# Designing a nanobody against ribosome-binding factor A

The target is ribosome-binding factor A from a candidate division Zixibacteria bacterium, a member of a protein family that helps the small ribosomal subunit mature. The binder is a 112-residue nanobody.

Target sequence: MREFSRKDRLSDQIKRETADILQNVLKDPRIGFVTITDVELTNDLRYAKIFYSVLGDESEKAQTGKALSNSLGVIQSELARRLNIRKAPLISFHLDTSAEYGAKMEKLFKKIEEERNERDDEGNSSRE

Starting nanobody: EVQLVESGGGLVQAGGSLRLSCVASGIDSDFDFAAWYRQPPGNERDWVATIYGERTFYADSVKGRFTVSRDNAKNTLYLQMNSLEPEDTATYYCWDGDDKIWGQGTLVTVSS

The site follows a target helix from Leu72 to Arg81, continues through a loop containing Leu83, Ile85, Arg86, Lys87 and Ala88, and ends on a strand at Pro89 and Leu90. Numbering is sequential along each chain, rather than by an antibody scheme, and every swap is in the nanobody, mostly in its binding loops, CDR1 to CDR3.

Every structure here is a prediction, and every verdict on binding is computed from it rather than measured.

Trial 1. Y52T and F57T replace two CDR2 aromatics, while D98G and D99Y remove two CDR3 acids. The starting design has no reliable placement on the target, so the old residues have no known partners. Together the swaps are expected to hurt. The variant's placement is also uncertain, leaving no contacts to explain the result, and the start remains the best design so far.

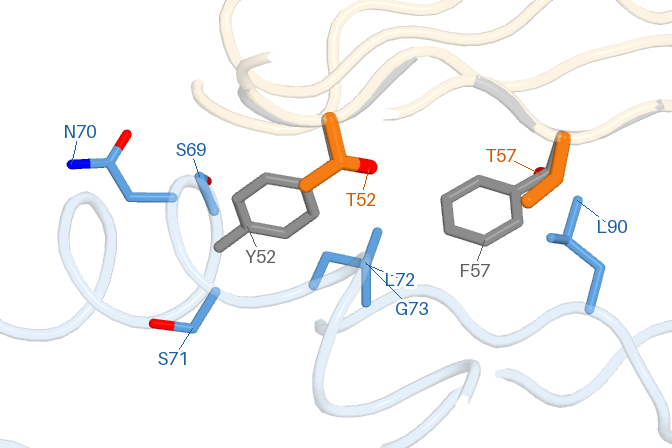
Y52T and F57T near target Leu72, Gly73 and Leu90, with the old binder laid onto the new pose, old side chains gray, new ones orange and target residues blue. These views use one predicted model apiece and draw its polar contacts as dashes; the discussion ignores those that don't recur across predictions.

Trial 2. F33I exchanges a CDR1 ring, whose contacts are likewise unknown, for a smaller branched side chain. Predicted binding is stronger, and the swap is kept. The nanobody now settles into a definite position, with Ile33 grazing target Gln76 and Ala80. So light a contact suggests that the benefit comes from removing bulk that kept the surfaces apart.

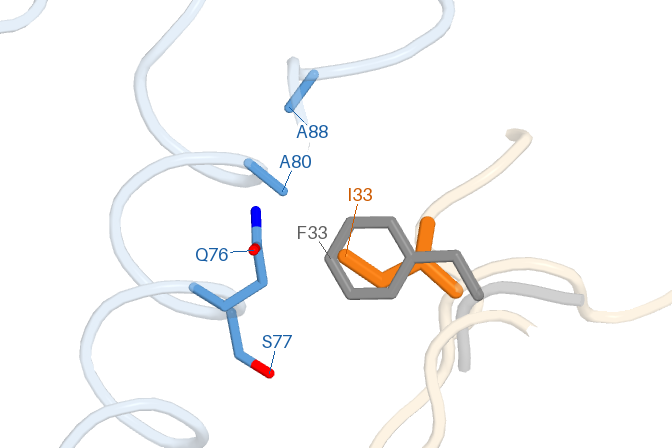
F33I beside target Gln76, Ser77, Ala80 and Ala88.

Trial 3. Y52Q replaces a CDR2 tyrosine that rests against target Gln76 and Leu90 and hydrogen-bonds to the backbone of Ala88. The modelled interaction gets weaker, and the placement becomes uncertain again. Glutamine can form hydrogen bonds, but it probably cannot match the reach and broad, rigid surface of the ring. Tyr52 stays.

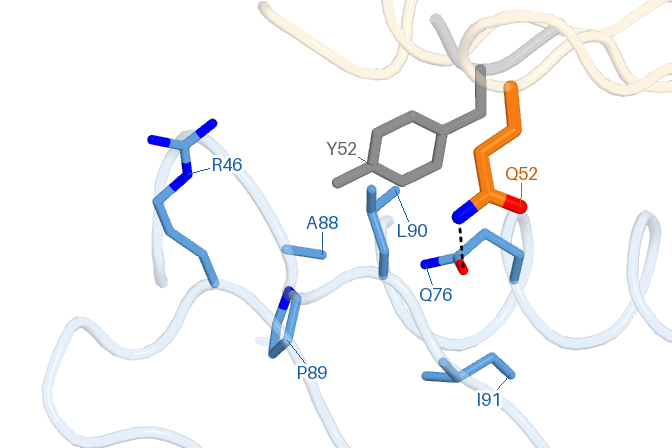
Y52Q with target Gln76, Ala88, Pro89 and Leu90.

Trial 4. F57W enlarges the CDR2 ring lying over target Leu72 and Gly73, and D99Y removes a CDR3 salt bridge to target Arg86. This variant is predicted to bind much more tightly, and both swaps are carried forward. Trp57 covers the same residues as before, Tyr99 only brushes Arg86, and binder Lys100 loses a hydrogen bond to the backbone of target Leu83. Glycine leaves an open patch on a helix that a larger ring may cover better, but this trial cannot separate the two swaps.

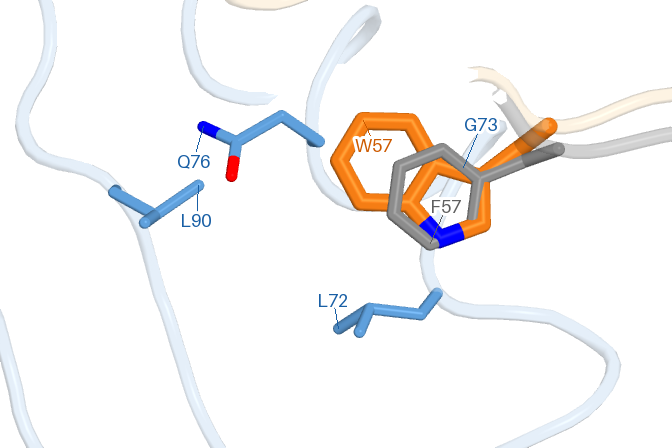
F57W over target Leu72 and Gly73, with Gln76 and Leu90.

Trial 5. W57Y shrinks the ring on target Leu72 and Gly73, while D98E lengthens the CDR3 acid paired with target Lys87. Predicted binding is much weaker, so neither is kept. Tyr57 touches Leu72 but not Gly73, and Glu98 lies against target Arg86, forming its salt bridge there instead. Reduced helix coverage and the change of charge partner could both contribute.

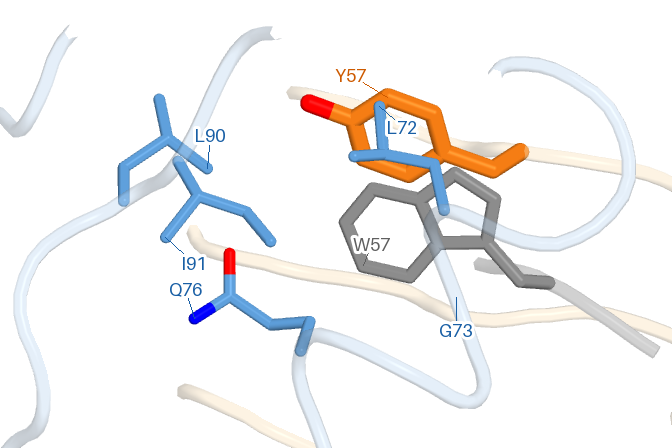
W57Y near target Leu72, Gly73 and Leu90.

Trial 6. A35Q puts a longer, polar side chain in CDR1, where alanine just reaches target Ser77. The swap is expected to hurt badly and is dropped. The model no longer places the nanobody reliably, possibly because glutamine cannot fit in the narrow space facing the helix.

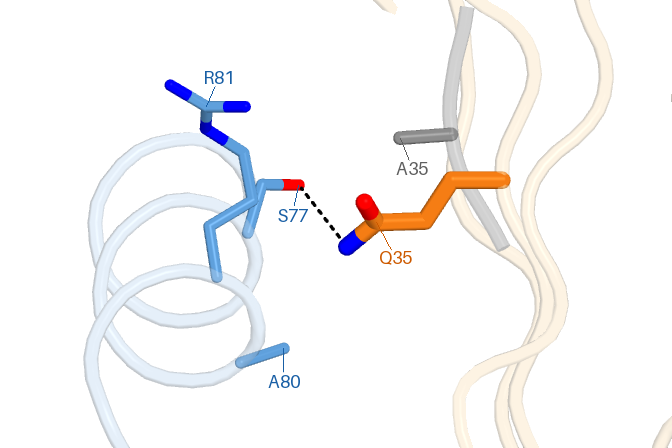
A35Q facing target Ser77, Ala80 and Arg81.

Trial 7. T50I alters a CDR2 threonine that sits against target Gly73 and Ser77, hydrogen-bonding to the backbone of the first and also to the second. The modelled interaction gets far weaker, and no dependable pose remains. Isoleucine keeps the branched shape but is larger and has no hydroxyl, so it likely both crowds the helix and leaves polar groups unpaired. Thr50 stays.

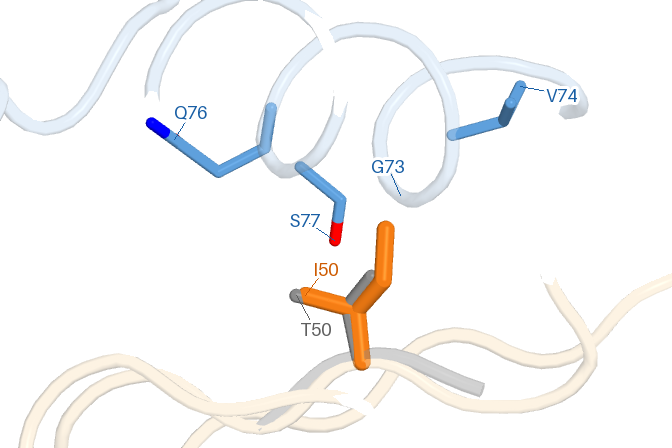
T50I laid onto the earlier design's pose, beside target Gly73, Val74, Gln76 and Ser77.

Trial 8. W57Y returns on its own, again replacing the tryptophan over target Leu72 and Gly73. The variant is predicted to bind more weakly and is set aside. Tyr57 reaches both residues this time, and binder Lys100 regains its bond to the target Leu83 backbone, so the loss probably reflects the smaller ring's surface. The steeper fall in trial 5 suggests that D98E carried a cost of its own.

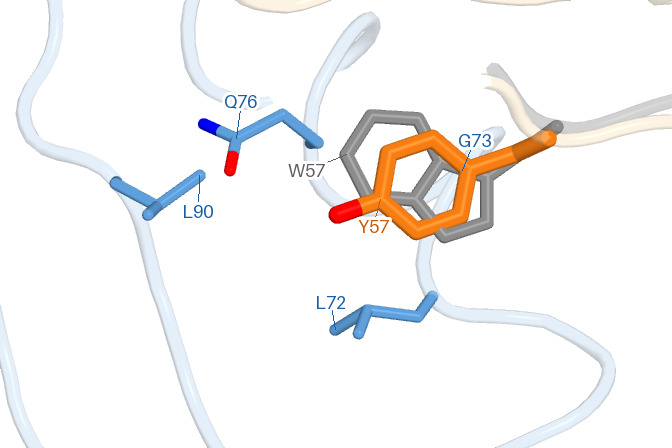
W57Y with target Leu72, Gly73, Gln76 and Leu90.

Trial 9. In CDR2, Y52E replaces the tyrosine spanning target Gln76, Ala88, Pro89 and Leu90, and R55Y replaces an arginine leaning on Leu90. In CDR3, W95N removes a ring from target Ala80 and Arg81, and Y99F alters the light contact with Arg86. Predicted binding is far weaker, and all are discarded. The pose is unresolved. Losing Tyr52 is a plausible cause given trial 3, though any of the swaps could share the blame.

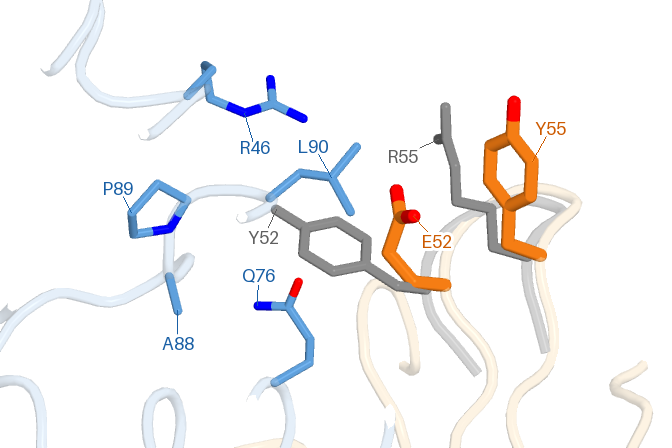
Y52E and R55Y laid onto the earlier design's pose, near target Gln76, Ala88, Pro89 and Leu90.

Trial 10. T50D puts an acid in place of the threonine bonded to target Gly73 and Ser77, and Y99Q replaces the ring skimming Arg86. The pair is expected to hurt greatly and is not kept. The nanobody loses its defined position. Aspartate normally cannot donate a hydrogen bond to a backbone carbonyl and is costly to bury, which makes it the likelier culprit.

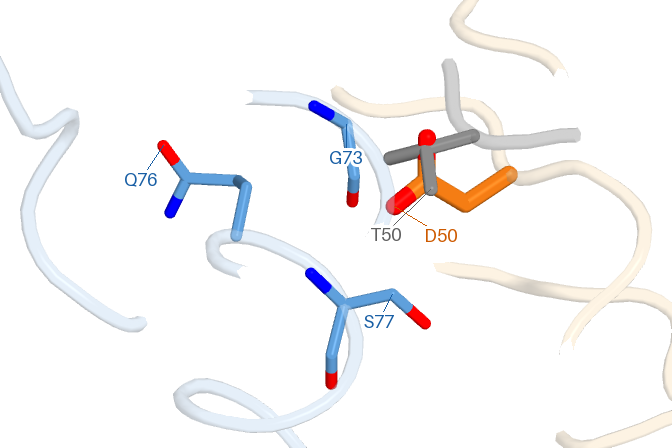
T50D beside target Gly73, Gln76 and Ser77.

Trial 11. Y99L changes only the CDR3 tyrosine at the edge of target Arg86. Predicted binding is essentially unchanged, and the best design so far keeps its tyrosine. Leu99 finds no lasting partner, while binder Lys100 picks up the bond to the target Leu83 backbone. The ring at position 99 appears to contribute little.

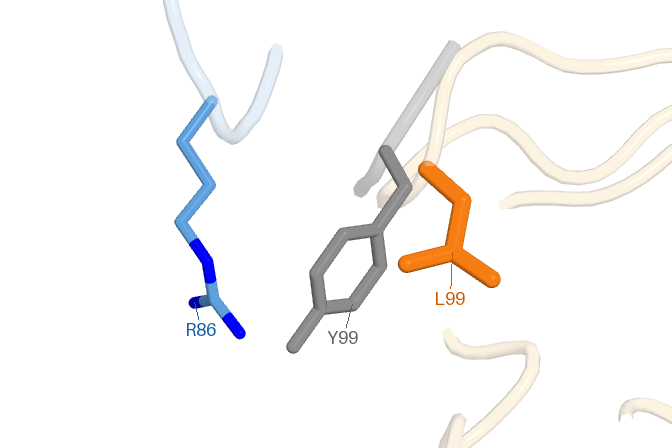
Y99L near target Arg86.

Trial 12. D32Q neutralizes a CDR1 aspartate that forms a salt bridge with target Lys87, and G97D adds an acid at a CDR3 glycine lightly touching Arg86. The modelled interaction gets much weaker, so both are dropped. No trustworthy pose emerges. The lost charge pair or an ill-placed carboxylate could be responsible; either way, moving a negative charge elsewhere near this basic loop does not preserve the fit.

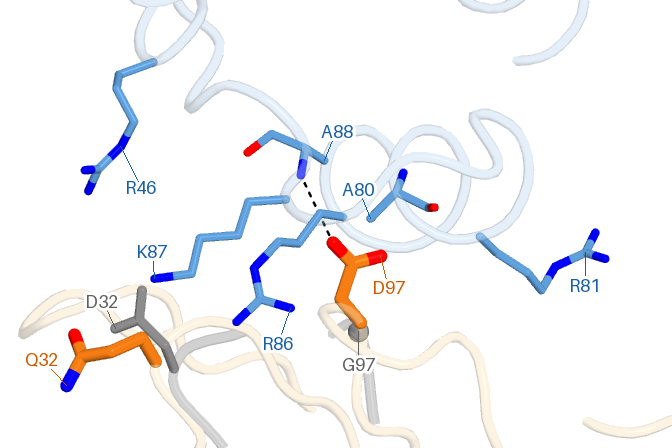
G97D and D32Q among target Ala80, Arg81, Arg86 and Lys87.

Trial 13. I33V trims one carbon from the CDR1 residue grazing target Gln76 and Ala80. The swap is expected to make little difference, and Ile33 stays. Val33 and binder Tyr52 now both touch target Lys87, while binder Thr50 loses its hydrogen bond to Ser77. These shifts may offset each other, and the position seems to accept either modest aliphatic side chain.

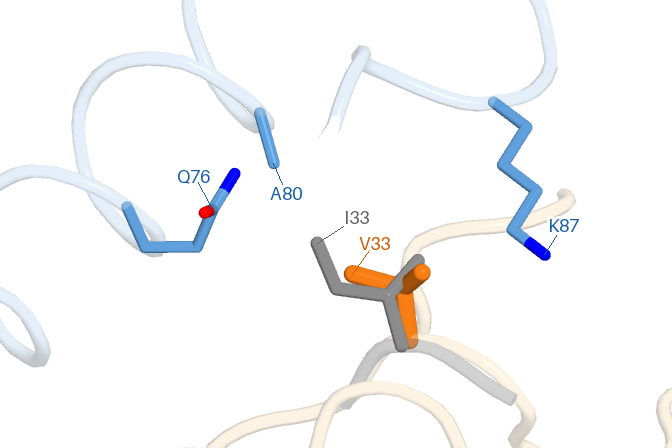
I33V with target Gln76, Ala80 and Lys87.

Trial 14. W57M removes the ring over target Leu72 and Gly73, while G97A and Y99I alter two light contacts with Arg86. K100D reverses the charge of a CDR3 lysine that hydrogen-bonds to the backbones of target Ala80 and Ile85. The variant is predicted to bind far more weakly and is discarded. Its placement is unreliable. Lysine suits the exposed carbonyls at the end of a helix, whereas aspartate would tend to repel them, but the loss of Trp57 could matter just as much.

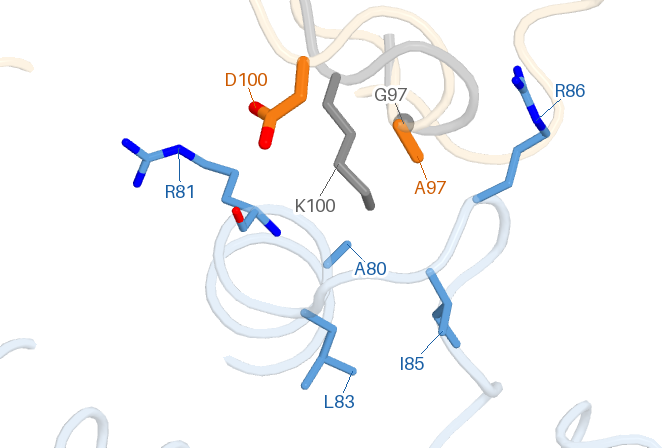
K100D and G97A laid onto the earlier design's pose, near target Ala80, Arg81, Leu83, Ile85 and Arg86.

Trial 15. T50D again replaces the threonine bonded to target Gly73 and Ser77, now with K100L replacing the lysine bonded to Ala80 and Ile85. Predicted binding is much weaker, and neither swap survives. The model cannot settle on a pose. Both swaps remove hydrogen-bond donors, a likely reason for the loss, although their separate effects are unknown.

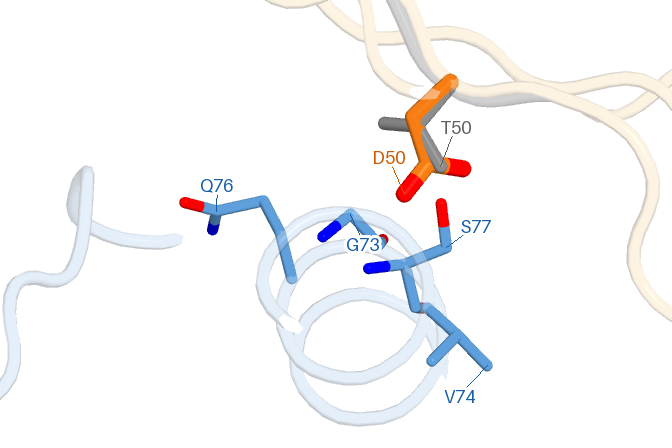
T50D laid onto the earlier design's pose, facing target Gly73, Val74, Gln76 and Ser77.

Trial 16. W57T puts a small polar residue in place of the tryptophan covering target Leu72 and Gly73. The modelled interaction gets far weaker, and the pose becomes uncertain. Tyrosine here cost less than threonine does, which suggests that this patch rewards broad, flat coverage. Trp57 stays.

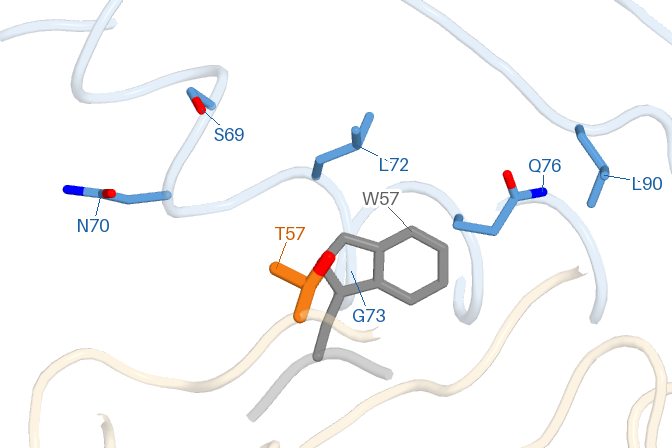
W57T near target Leu72, Gly73, Gln76 and Leu90.

Trial 17. Y52F removes the hydroxyl from the tyrosine bonded to the target Ala88 backbone, and W95N takes the ring off Ala80 and Arg81. D98E lengthens the partner of target Lys87, and Y99Q replaces the ring beside Arg86. The combination is expected to hurt severely and is rejected. No clear pose remains, and with so many contacts disturbed, the value of the Tyr52 hydroxyl alone cannot be judged.

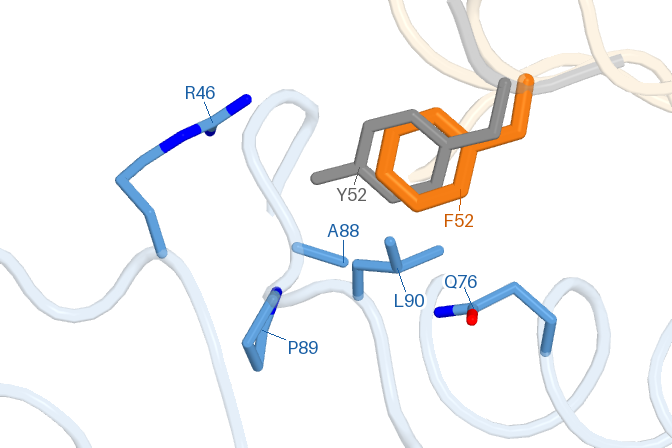
Y52F beside target Gln76, Ala88, Pro89 and Leu90.

Trial 18. In CDR1, D30P replaces an acid just reaching target Lys87, and I33L reshapes the side chain near Gln76 and Ala80. In CDR3, W95I shrinks the residue against target Ala80 and Arg81, and G97L adds a side chain at the glycine near Arg86. This variant is predicted to bind more tightly and becomes the best design so far. Leu97 nestles against target Ser77, Ala80 and Arg81, Ile95 retains Arg81, Leu33 also skims Ala88, and Pro30 has no stable contact. Binder Asp98 now leans on Arg86 and Lys100 adds the Leu83 backbone bond, though Thr50 loses its bond to Ser77. Shrinking position 95 may make room for leucine to cover the helix, but no swap can be credited alone.

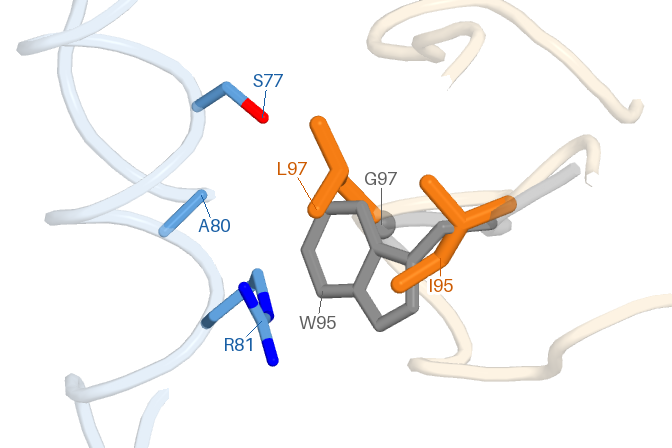
G97L and W95I against target Ser77, Ala80 and Arg81.

Trial 19. Y99S replaces the tyrosine, which now lies against target Arg86, with a small polar residue. Predicted binding stays about the same, and Tyr99 is retained. Ser99 has no persistent contact, binder Asp98 stops leaning on Arg86, and binder Lys100 loses its bond to the Ala80 backbone. As in trial 11, position 99 seems peripheral.

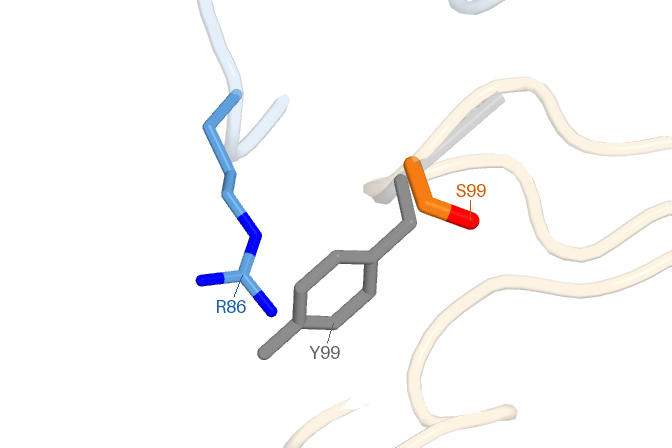
Y99S near target Arg86.

The best design overall comes from trial 18. It differs from the start by D30P, F33L, F57W, W95I, G97L and D99Y, has a confidently modelled interface, and is predicted to bind far more tightly.

Final nanobody: EVQLVESGGGLVQAGGSLRLSCVASGIDSPFDLAAWYRQPPGNERDWVATIYGERTWYADSVKGRFTVSRDNAKNTLYLQMNSLEPEDTATYYCIDLDYKIWGQGTLVTVSS

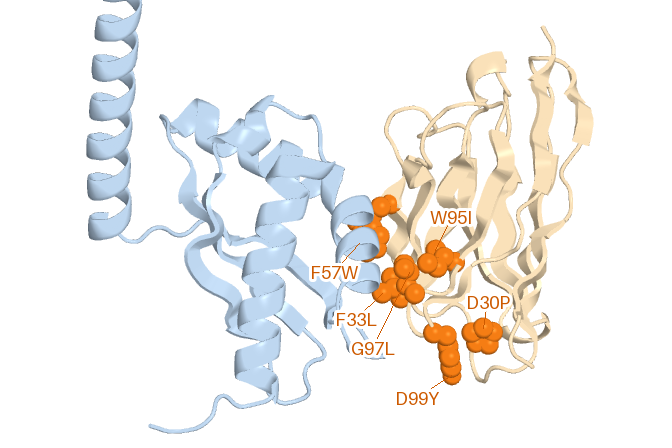
The whole final complex, with the target pale blue, the binder pale orange and side chains that differ from the start as orange spheres.

The predictions favor a binder that covers the target helix closely, with CDR2 carrying the best-supported contacts. Position 57 calls for a large aromatic, preferably tryptophan, over target Leu72 and Gly73. Position 50 suits a small hydroxyl-bearing threonine bonded to the Gly73 backbone, and position 52 a tyrosine reaching Gln76, Leu90 and the Ala88 backbone. Nearby, the models prefer a modest aliphatic residue at 33 and a small one at 35.

Further along the helix, they favor binder Ile95 and Leu97 against the stretch from target Ser77 to Arg81, though these arrived within a larger set of swaps. At the loop, the favored arrangement pairs binder Asp32 and Asp98 with target Lys87 and points Lys100 at the backbone of Ala80, Leu83 and Ile85; these three binder residues were only ever changed alongside others. The framework contributes too, although it was never varied: Tyr37 hydrogen-bonds to target Ser77 and Glu78, Trp47 meets Gly73 and Val74, and Trp102 meets Arg81.

Position 99 is forgiving, accepting tyrosine, leucine or serine. The predictions argue against phenylalanine at 33, glutamine at 35 or 52, smaller side chains at 57, replacing the threonine at 50 and, more tentatively, disturbing the charged residues that face the target loop.